# Shaping an antibody against a helical face of FlgN

The surface covered by this antibody Fv was a largely helical face of FlgN from Rhabdochlamydia, where leucines lay among polar and charged side chains. Every structure and binding effect described here was predicted by computation, not measured.

Target sequence: MASQKNWNQLHEEIKINLQKEVYLMRELLANLHQEILDKEHSMQIMQQRQSLLERLNQARELRLVATQKLETLIDPSNKDLKLEQIMPLDDEQTTEVLSLNDQLGALTKKMNQQNIDNQSSLKQQRRLKPKSPRKKTAIATEEKNTSQ

Starting antibody: VH: EVQLQQSGPELVQPGASVKISCKTSGYTFTDHYMHWVKQSHGKSLEWIGGINPGTGYTSYKQSFKDKATLTVDKSSSTAYMELNSLTSEDSAVYYCATSNFDYWGQGTLVTVSA VL: DILLTQSPAILSVSPGERVSFSCRASQSVGFHLHWFQQRINGSPRLLIEYADVRASGIPSRFSGSGSGTDFTLTINSVESEDIADYYCQQIYSAPFTFGSGTKLEIK

In silico complex, binder last:
Amino acid sequence: MASQKNWNQLHEEIKINLQKEVYLMRELLANLHQEILDKEHSMQIMQQRQSLLERLNQARELRLVATQKLETLIDPSNKDLKLEQIMPLDDEQTTEVLSLNDQLGALTKKMNQQNIDNQSSLKQQRRLKPKSPRKKTAIATEEKNTSQ
Amino acid sequence: EVQLQQSGPELVQPGASVKISCKTSGYTFTDHYMHWVKQSHGKSLEWIGGINPGTGYTSYKQSFKDKATLTVDKSSSTAYMELNSLTSEDSAVYYCATSNFDYWGQGTLVTVSA
Amino acid sequence: DILLTQSPAILSVSPGERVSFSCRASQSVGFHLHWFQQRINGSPRLLIEYADVRASGIPSRFSGSGSGTDFTLTINSVESEDIADYYCQQIYSAPFTFGSGTKLEIK
């Protein structure tokens, strides 16, 4: 019977993509912070961000599709179950998935705040407009770069 | 999985130079800023600097600008730190770490003999 | 440079007790503060990132709180494997400074 293998595969799919989303959200947060620390490489930082966003959106979509399939297996008439409702209690895998989801929510809040901070900083930088990039010196950054 | 593997311990004489390597795997090297951190025996951690392998851009703590040189080899996914004009004050464990300081190498012990 | 002051230098507790580590920054670092564990002869291990987010694989007994200048790391129920040095680090601006550390001992 493929249902039990489907069930296990869907749980694993949710976990793997949550892990990717958490990782990519951390990378995005570091990338956004680097934007205000490294004024000389803003285009490269934005290009790295676009790649991270595309990969984040892909992982999110795969997770949500797997979640919807699990909801259908549990109750075909109910499509708005929360993650806690579709995972067994006391399963180590279930506990890990719920923890990852909490981490993702927390990082999303930090990301939103960083976006606000960046918009304020970029407006200030435009008023002070740095010299041409032919000066390749010394404004160094400590931002976490994107991985992949 | 992300791994940072550093070169082995170095025993060197004062005035010499040493080049420490940090070989990376499990992620896209050019998308990760790489940090270097010093830890003298019994002391806290001290950030040395970092390098963006995608752009080649480097950043240094002021006290290390004339001491350390950070480079990368993209083809081997390896970061390097060269320390020059070594003195006993440079004896320490040196770490490489990823952008968010979430992955660290195992450390490289440098001992400068008197 | 942003100075991080950790207190106390040594915490000595019994197994199962709740313990809190303090880190104070000389100026606001917003939420850009990390906590690390370093066991004897080990590399630093990221515990808490961005003040209050547990890093991947970190047990739920660890938590962080605070923002701006005052930050706290808490172990809700200390276990023997938690014997280590604990450091805070700001990543708000370069140079990315670390605190002097707090040693955790088990009575």

The prefixes H: and L: mark the antibody's heavy and light chains, and unprefixed residues belong to FlgN. Numbering is sequential along each chain. Each variant was built on and compared with the reference, the best design up to that point.

## 1. H:Thr55→Ser and L:Tyr50→Asp

The variant carrying H:Thr55→Ser and L:Tyr50→Asp looked, in prediction, like a far worse binder than the starting reference. H:Thr55 in CDR-H2 had rested against His41 and Gln44, and L:Tyr50 in CDR-L2 against Leu29 and Lys110. The variant could not be placed reliably, so its contacts were unknown. A charge beside Leu29 may have been costly, but neither mutation was isolated.

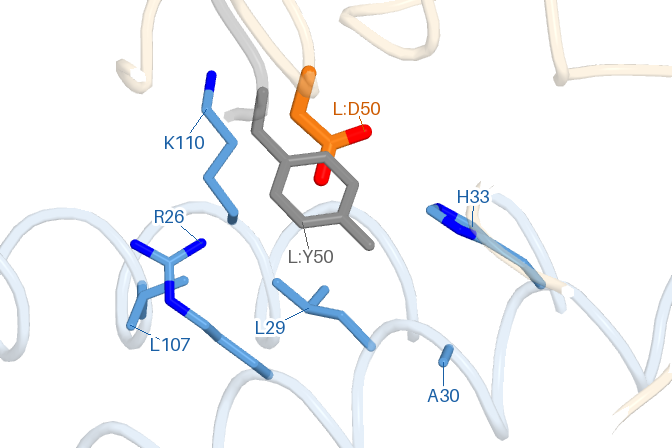
L:Tyr50→Asp near Leu29, Leu107 and Lys110, with the old side chain gray, the new one orange and target residues blue. Only one of the repeated predictions is pictured each time, with dashes for its possible hydrogen bonds; some don't hold up in repeat predictions, and the text doesn't count them.

## 2. L:Tyr50→Val and L:Ala94→Lys

Against FlgN, the variant with L:Tyr50→Val and L:Ala94→Lys was predicted to bind about as well as the reference, which was retained. In a shifted pose, valine preserved the packing on Leu29 and Lys110, and its backbone hydrogen-bonded to Lys110. In CDR-L3, lysine reached Leu37, where alanine had made no steady contact. A smaller nonpolar residue may have sufficed in CDR-L2, or the mutations may have offset each other.

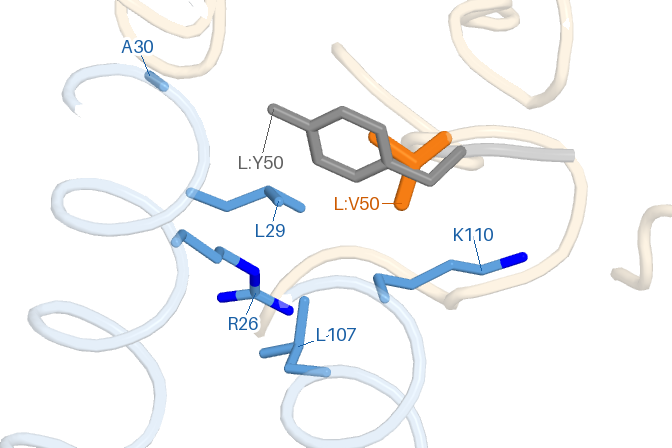
L:Tyr50→Val beside Leu29, Leu107 and Lys110.

## 3. H:Tyr57→His and L:His32→Phe

Once H:Tyr57→His and L:His32→Phe were introduced, predicted binding became much weaker. H:Tyr57 in CDR-H2 had lain against Asp38 and His41, while L:His32 in CDR-L1 had touched His33 and hydrogen-bonded to Gln114. Phenylalanine cannot supply that bond, but without a dependable pose the cause remained uncertain. Both mutations were dropped.

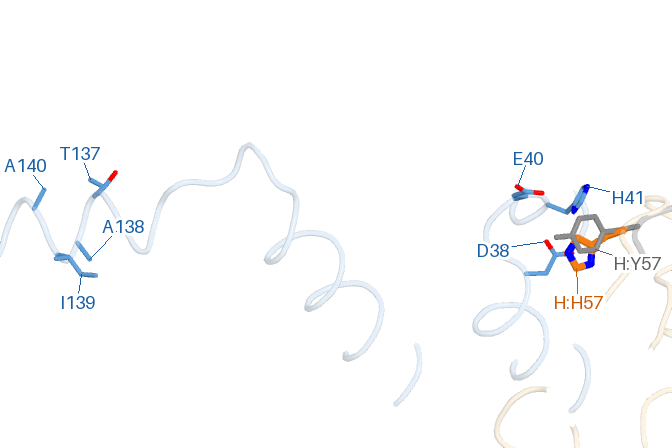
H:Tyr57→His near Asp38, Glu40 and His41.

## 4. L:His32→Asn and L:Ile91→Thr

With L:His32→Asn and L:Ile91→Thr, computed affinity increased, and this variant became the reference. Asparagine kept the bond to Gln114 and replaced packing on His33 with a hydrogen bond. Threonine in CDR-L3 retained a backbone bond to His33 and added one from its hydroxyl. Small polar groups thus seemed to suit the target's imidazole.

The pose also shifted: H:Tyr33 and H:Trp47 met Leu37, and H:Asp102 moved away from the like charge of Glu27, although L:Ser56 and L:Tyr92 lost hydrogen bonds. Neither mutation could be credited alone.

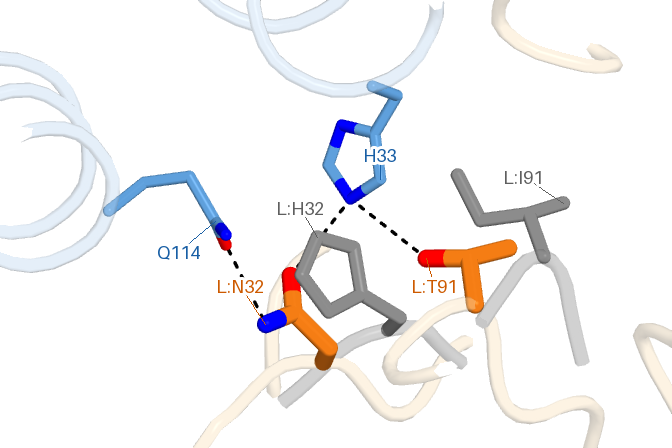
L:His32→Asn and L:Ile91→Thr with His33 and Gln114.

## 5. H:Tyr33→Gln and L:Phe31→Tyr

Pairing H:Tyr33→Gln with L:Phe31→Tyr was unfavorable for predicted binding. H:Tyr33 in CDR-H1 had covered Gln34 and Leu37, whereas glutamine only grazed Gln34. The new CDR-L1 tyrosine still lay against Lys110 and Gln113 and added hydrogen bonds to Gln114. As the pose moved, H:Trp47 also left Leu37. Lost packing plausibly outweighed the polar gains, and the reference stood.

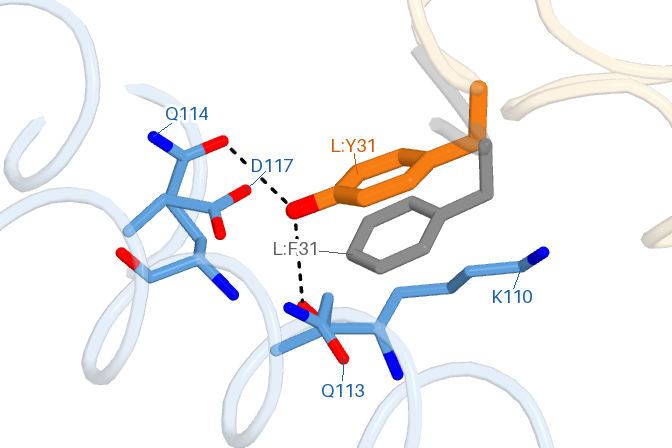
L:Phe31→Tyr beside Lys110, Gln113 and Gln114.

## 6. L:Ala94→Asp

The L:Ala94→Asp variant looked like a better binder in the model and became the reference. Alanine had scarcely reached Ile36 and Leu37; aspartate packed against Leu37. L:Thr91 gained packing on His33, while H:Ser59 and L:Glu49 lost theirs on Leu37 and Arg26, respectively. Since lysine here had also reached Leu37, length may have supplied the contact. The contacts revealed no role for the negative charge.

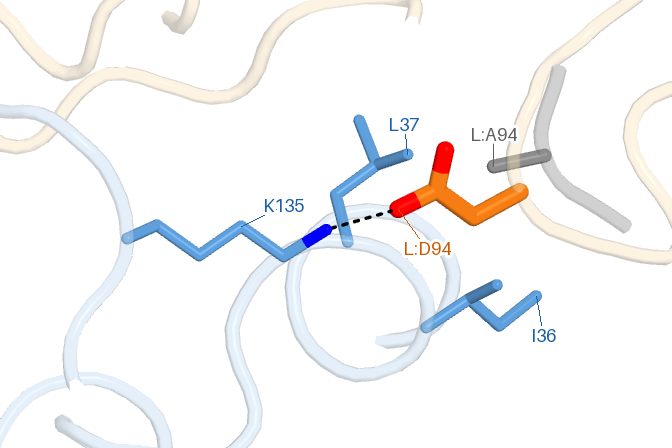
L:Ala94→Asp with Ile36, Leu37 and Lys135.

## 7. H:Thr58→Lys

Toward FlgN, the H:Thr58→Lys variant was predicted to be about as good a binder as the reference. Neither residue at this CDR-H2 position engaged the target steadily, which probably explained the indifference. Neighboring H:Tyr57 gained a hydrogen bond to the Leu37 backbone, but the mutation was not kept.

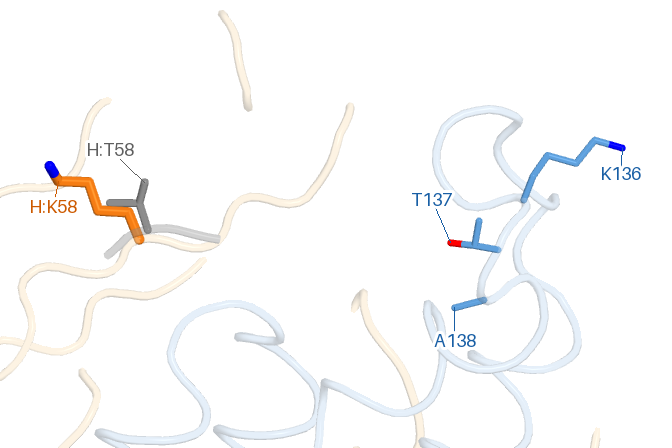
H:Thr58→Lys with Lys136, Thr137 and Ala138.

## 8. L:Phe96→Arg

Once L:Phe96→Arg was introduced, the antibody became a weaker binder in prediction. The CDR-L3 ring had pressed against Leu37, but arginine merely brushed Gln34 and Leu37. The pose shifted, taking H:Tyr33 and H:Trp47 off Leu37 too. Despite new polar contacts elsewhere, a charge apparently disrupted this hydrophobic cluster, and phenylalanine stayed.

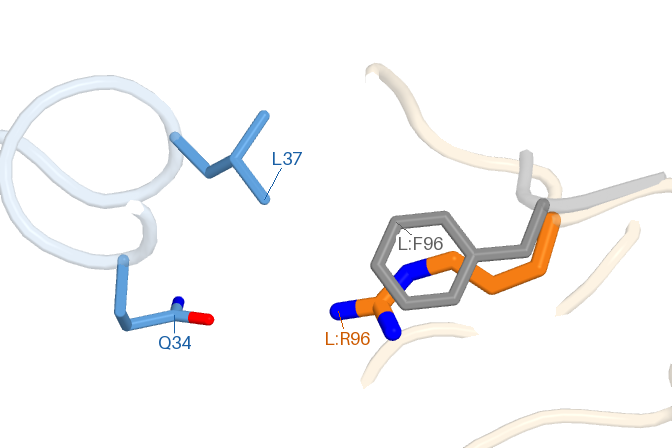
L:Phe96→Arg near Gln34 and Leu37, with the old binder laid onto the new pose.

## 9. H:Asn52→Asp and H:Tyr57→Asn

With H:Asn52→Asp and H:Tyr57→Asn in CDR-H2, predicted affinity rose, and both entered the reference. H:Asn52 had hardly touched Gln34; aspartate hydrogen-bonded to Gln34 and Gln48. H:Asn57 gave up tyrosine's contact with Asp38, kept His41 and bonded to Gln44. Nearby, H:Ser59 packed against Leu37 and bonded to its backbone. Short polar side chains seemed well matched to the glutamine amides, though their separate contributions were unknown.

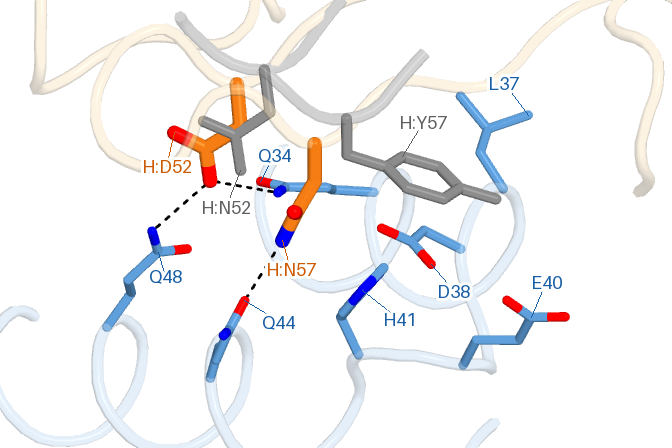
H:Asn52→Asp and H:Tyr57→Asn among Gln34, His41, Gln44 and Gln48.

## 10. H:Ser59→Glu and L:Phe96→Trp

Together, H:Ser59→Glu and L:Phe96→Trp were strongly unfavorable for modelled binding. The CDR-H2 serine had held Leu37, and the phenylalanine both His33 and Leu37. The antibody adopted a different pose, with glutamate against Lys136 and tryptophan against Arg134. One or both larger residues may not have fitted around Leu37, and neither was kept.

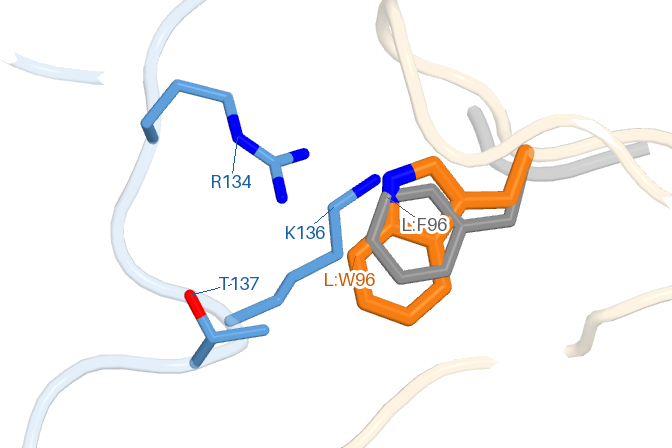
L:Phe96→Trp near Arg134, Lys136 and Thr137, with the old binder laid onto the new pose.

## 11. L:Tyr50→Asn

The L:Tyr50→Asn variant looked like a far worse binder than the reference in prediction and was discarded. Tyrosine had by now spanned Leu29, His33, Leu107 and Lys110, with a backbone bond to Lys110. Asparagine only skimmed Lys110 and Gln114, and in the shifted pose L:Asn32 lost its bond to His33. This single mutation suggested that the patch needed nonpolar surface, consistent with the earlier valine and aspartate variants.

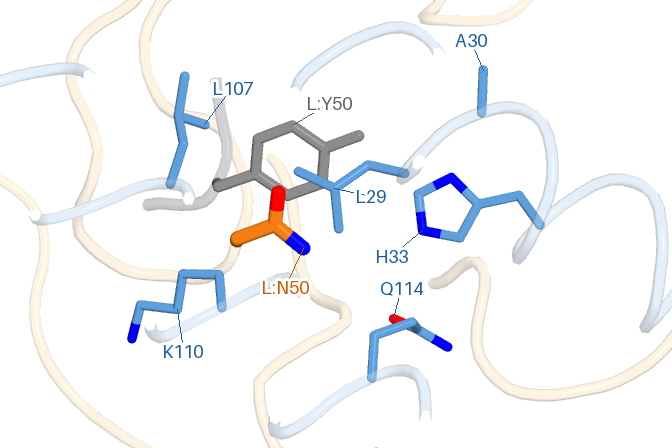
L:Tyr50→Asn among Leu29, His33, Leu107 and Lys110.

## 12. L:Tyr50→Lys and L:Arg54→Lys

Against FlgN, the variant with L:Tyr50→Lys and L:Arg54→Lys was computed to be a much poorer binder, so the reference stood. L:Lys50 touched Lys110 and Gln114 but abandoned the leucines and His33. Further along CDR-L2, L:Lys54 lost arginine's faint contact with Gln103. The pose moved, and heavy-chain bonds to Tyr23 and Gln48 disappeared. Tyrosine's loss was the likelier cause, given variant 11.

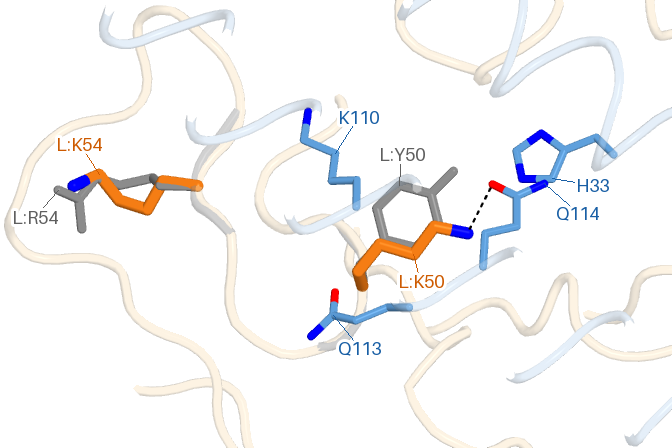
L:Tyr50→Lys and L:Arg54→Lys with His33, Lys110 and Gln114, the old binder laid onto the new pose.

## 13. H:Asp102→Gln

Once H:Asp102→Gln was introduced, predicted binding became neither clearly tighter nor weaker, and aspartate stayed. This CDR-H3 residue had formed a salt bridge with Arg26; glutamine made no lasting contact. H:Asn100 also lost packing on Arg26 and a bond to Glu27. The contacts did not explain why these losses cost so little.

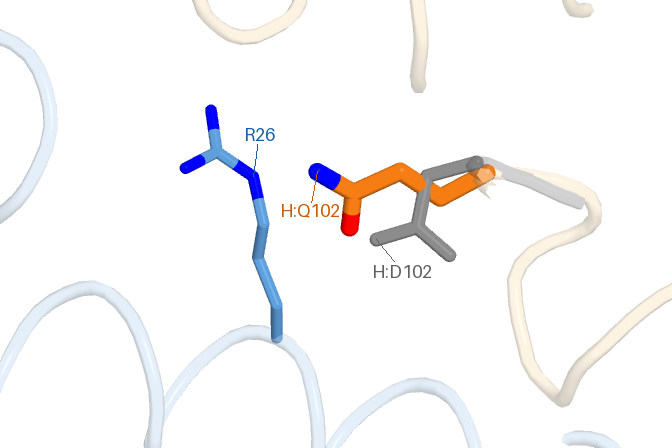
H:Asp102→Gln beside Arg26.

## 14. H:Tyr33→His

H:Tyr33→His was highly unfavorable for predicted binding and was not adopted. Tyrosine had lain across Gln34 and Leu37, whereas histidine found no steady partner. In the shifted pose, H:Trp47 left Leu37 and H:Asp52 lost its bond to Gln34. Like glutamine earlier, the smaller, more polar ring apparently could not sustain this packing.

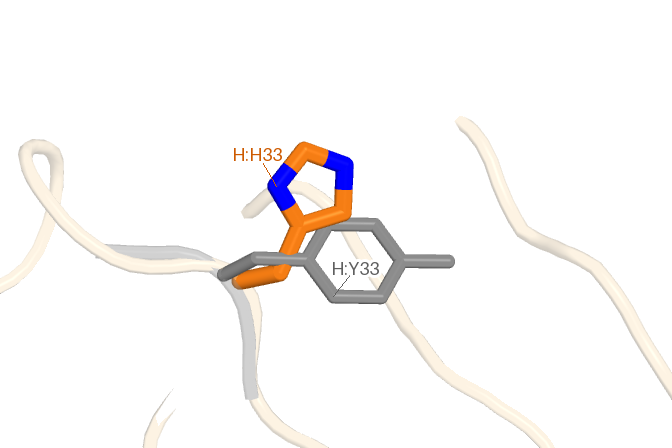
H:Tyr33→His, with the old binder laid onto the new pose and no target residue close enough to draw.

## What the predictions favored

The best design was variant 9, predicted to bind far better than the start, with a confidently modelled interface. It carried H:Asn52→Asp, H:Tyr57→Asn, L:His32→Asn, L:Ile91→Thr and L:Ala94→Asp.

Final antibody: VH: EVQLQQSGPELVQPGASVKISCKTSGYTFTDHYMHWVKQSHGKSLEWIGGIDPGTGNTSYKQSFKDKATLTVDKSSSTAYMELNSLTSEDSAVYYCATSNFDYWGQGTLVTVSA VL: DILLTQSPAILSVSPGERVSFSCRASQSVGFNLHWFQQRINGSPRLLIEYADVRASGIPSRFSGSGSGTDFTLTINSVESEDIADYYCQQTYSDPFTFGSGTKLEIK

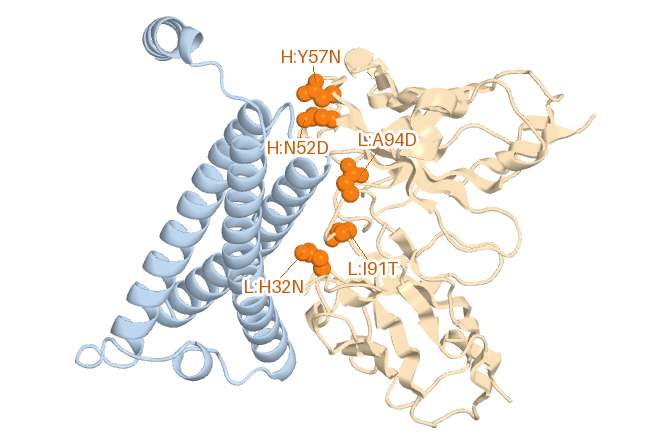
The final complex, with FlgN pale blue, the antibody pale orange and side chains that differ from the start as orange spheres.

The predictions favored nonpolar cover for the target's leucines: aromatic H:Tyr33, framework H:Trp47 and L:Phe96 around Leu37, and L:Tyr50 over Leu29 and Leu107. Beside these, they favored short hydrogen-bonding side chains, tested in pairs: L:Asn32 and L:Thr91 at His33, and H:Asp52 and H:Asn57 along Gln34, Gln44 and Gln48. At the edge of Leu37, L:Asp94 was preferred to alanine.

They disfavored charged or smaller polar replacements for H:Tyr33, L:Tyr50 and L:Phe96 wherever these were tried, and possibly extra bulk around Leu37. Added polar contacts accompanied better predicted binding only when the leucines stayed covered.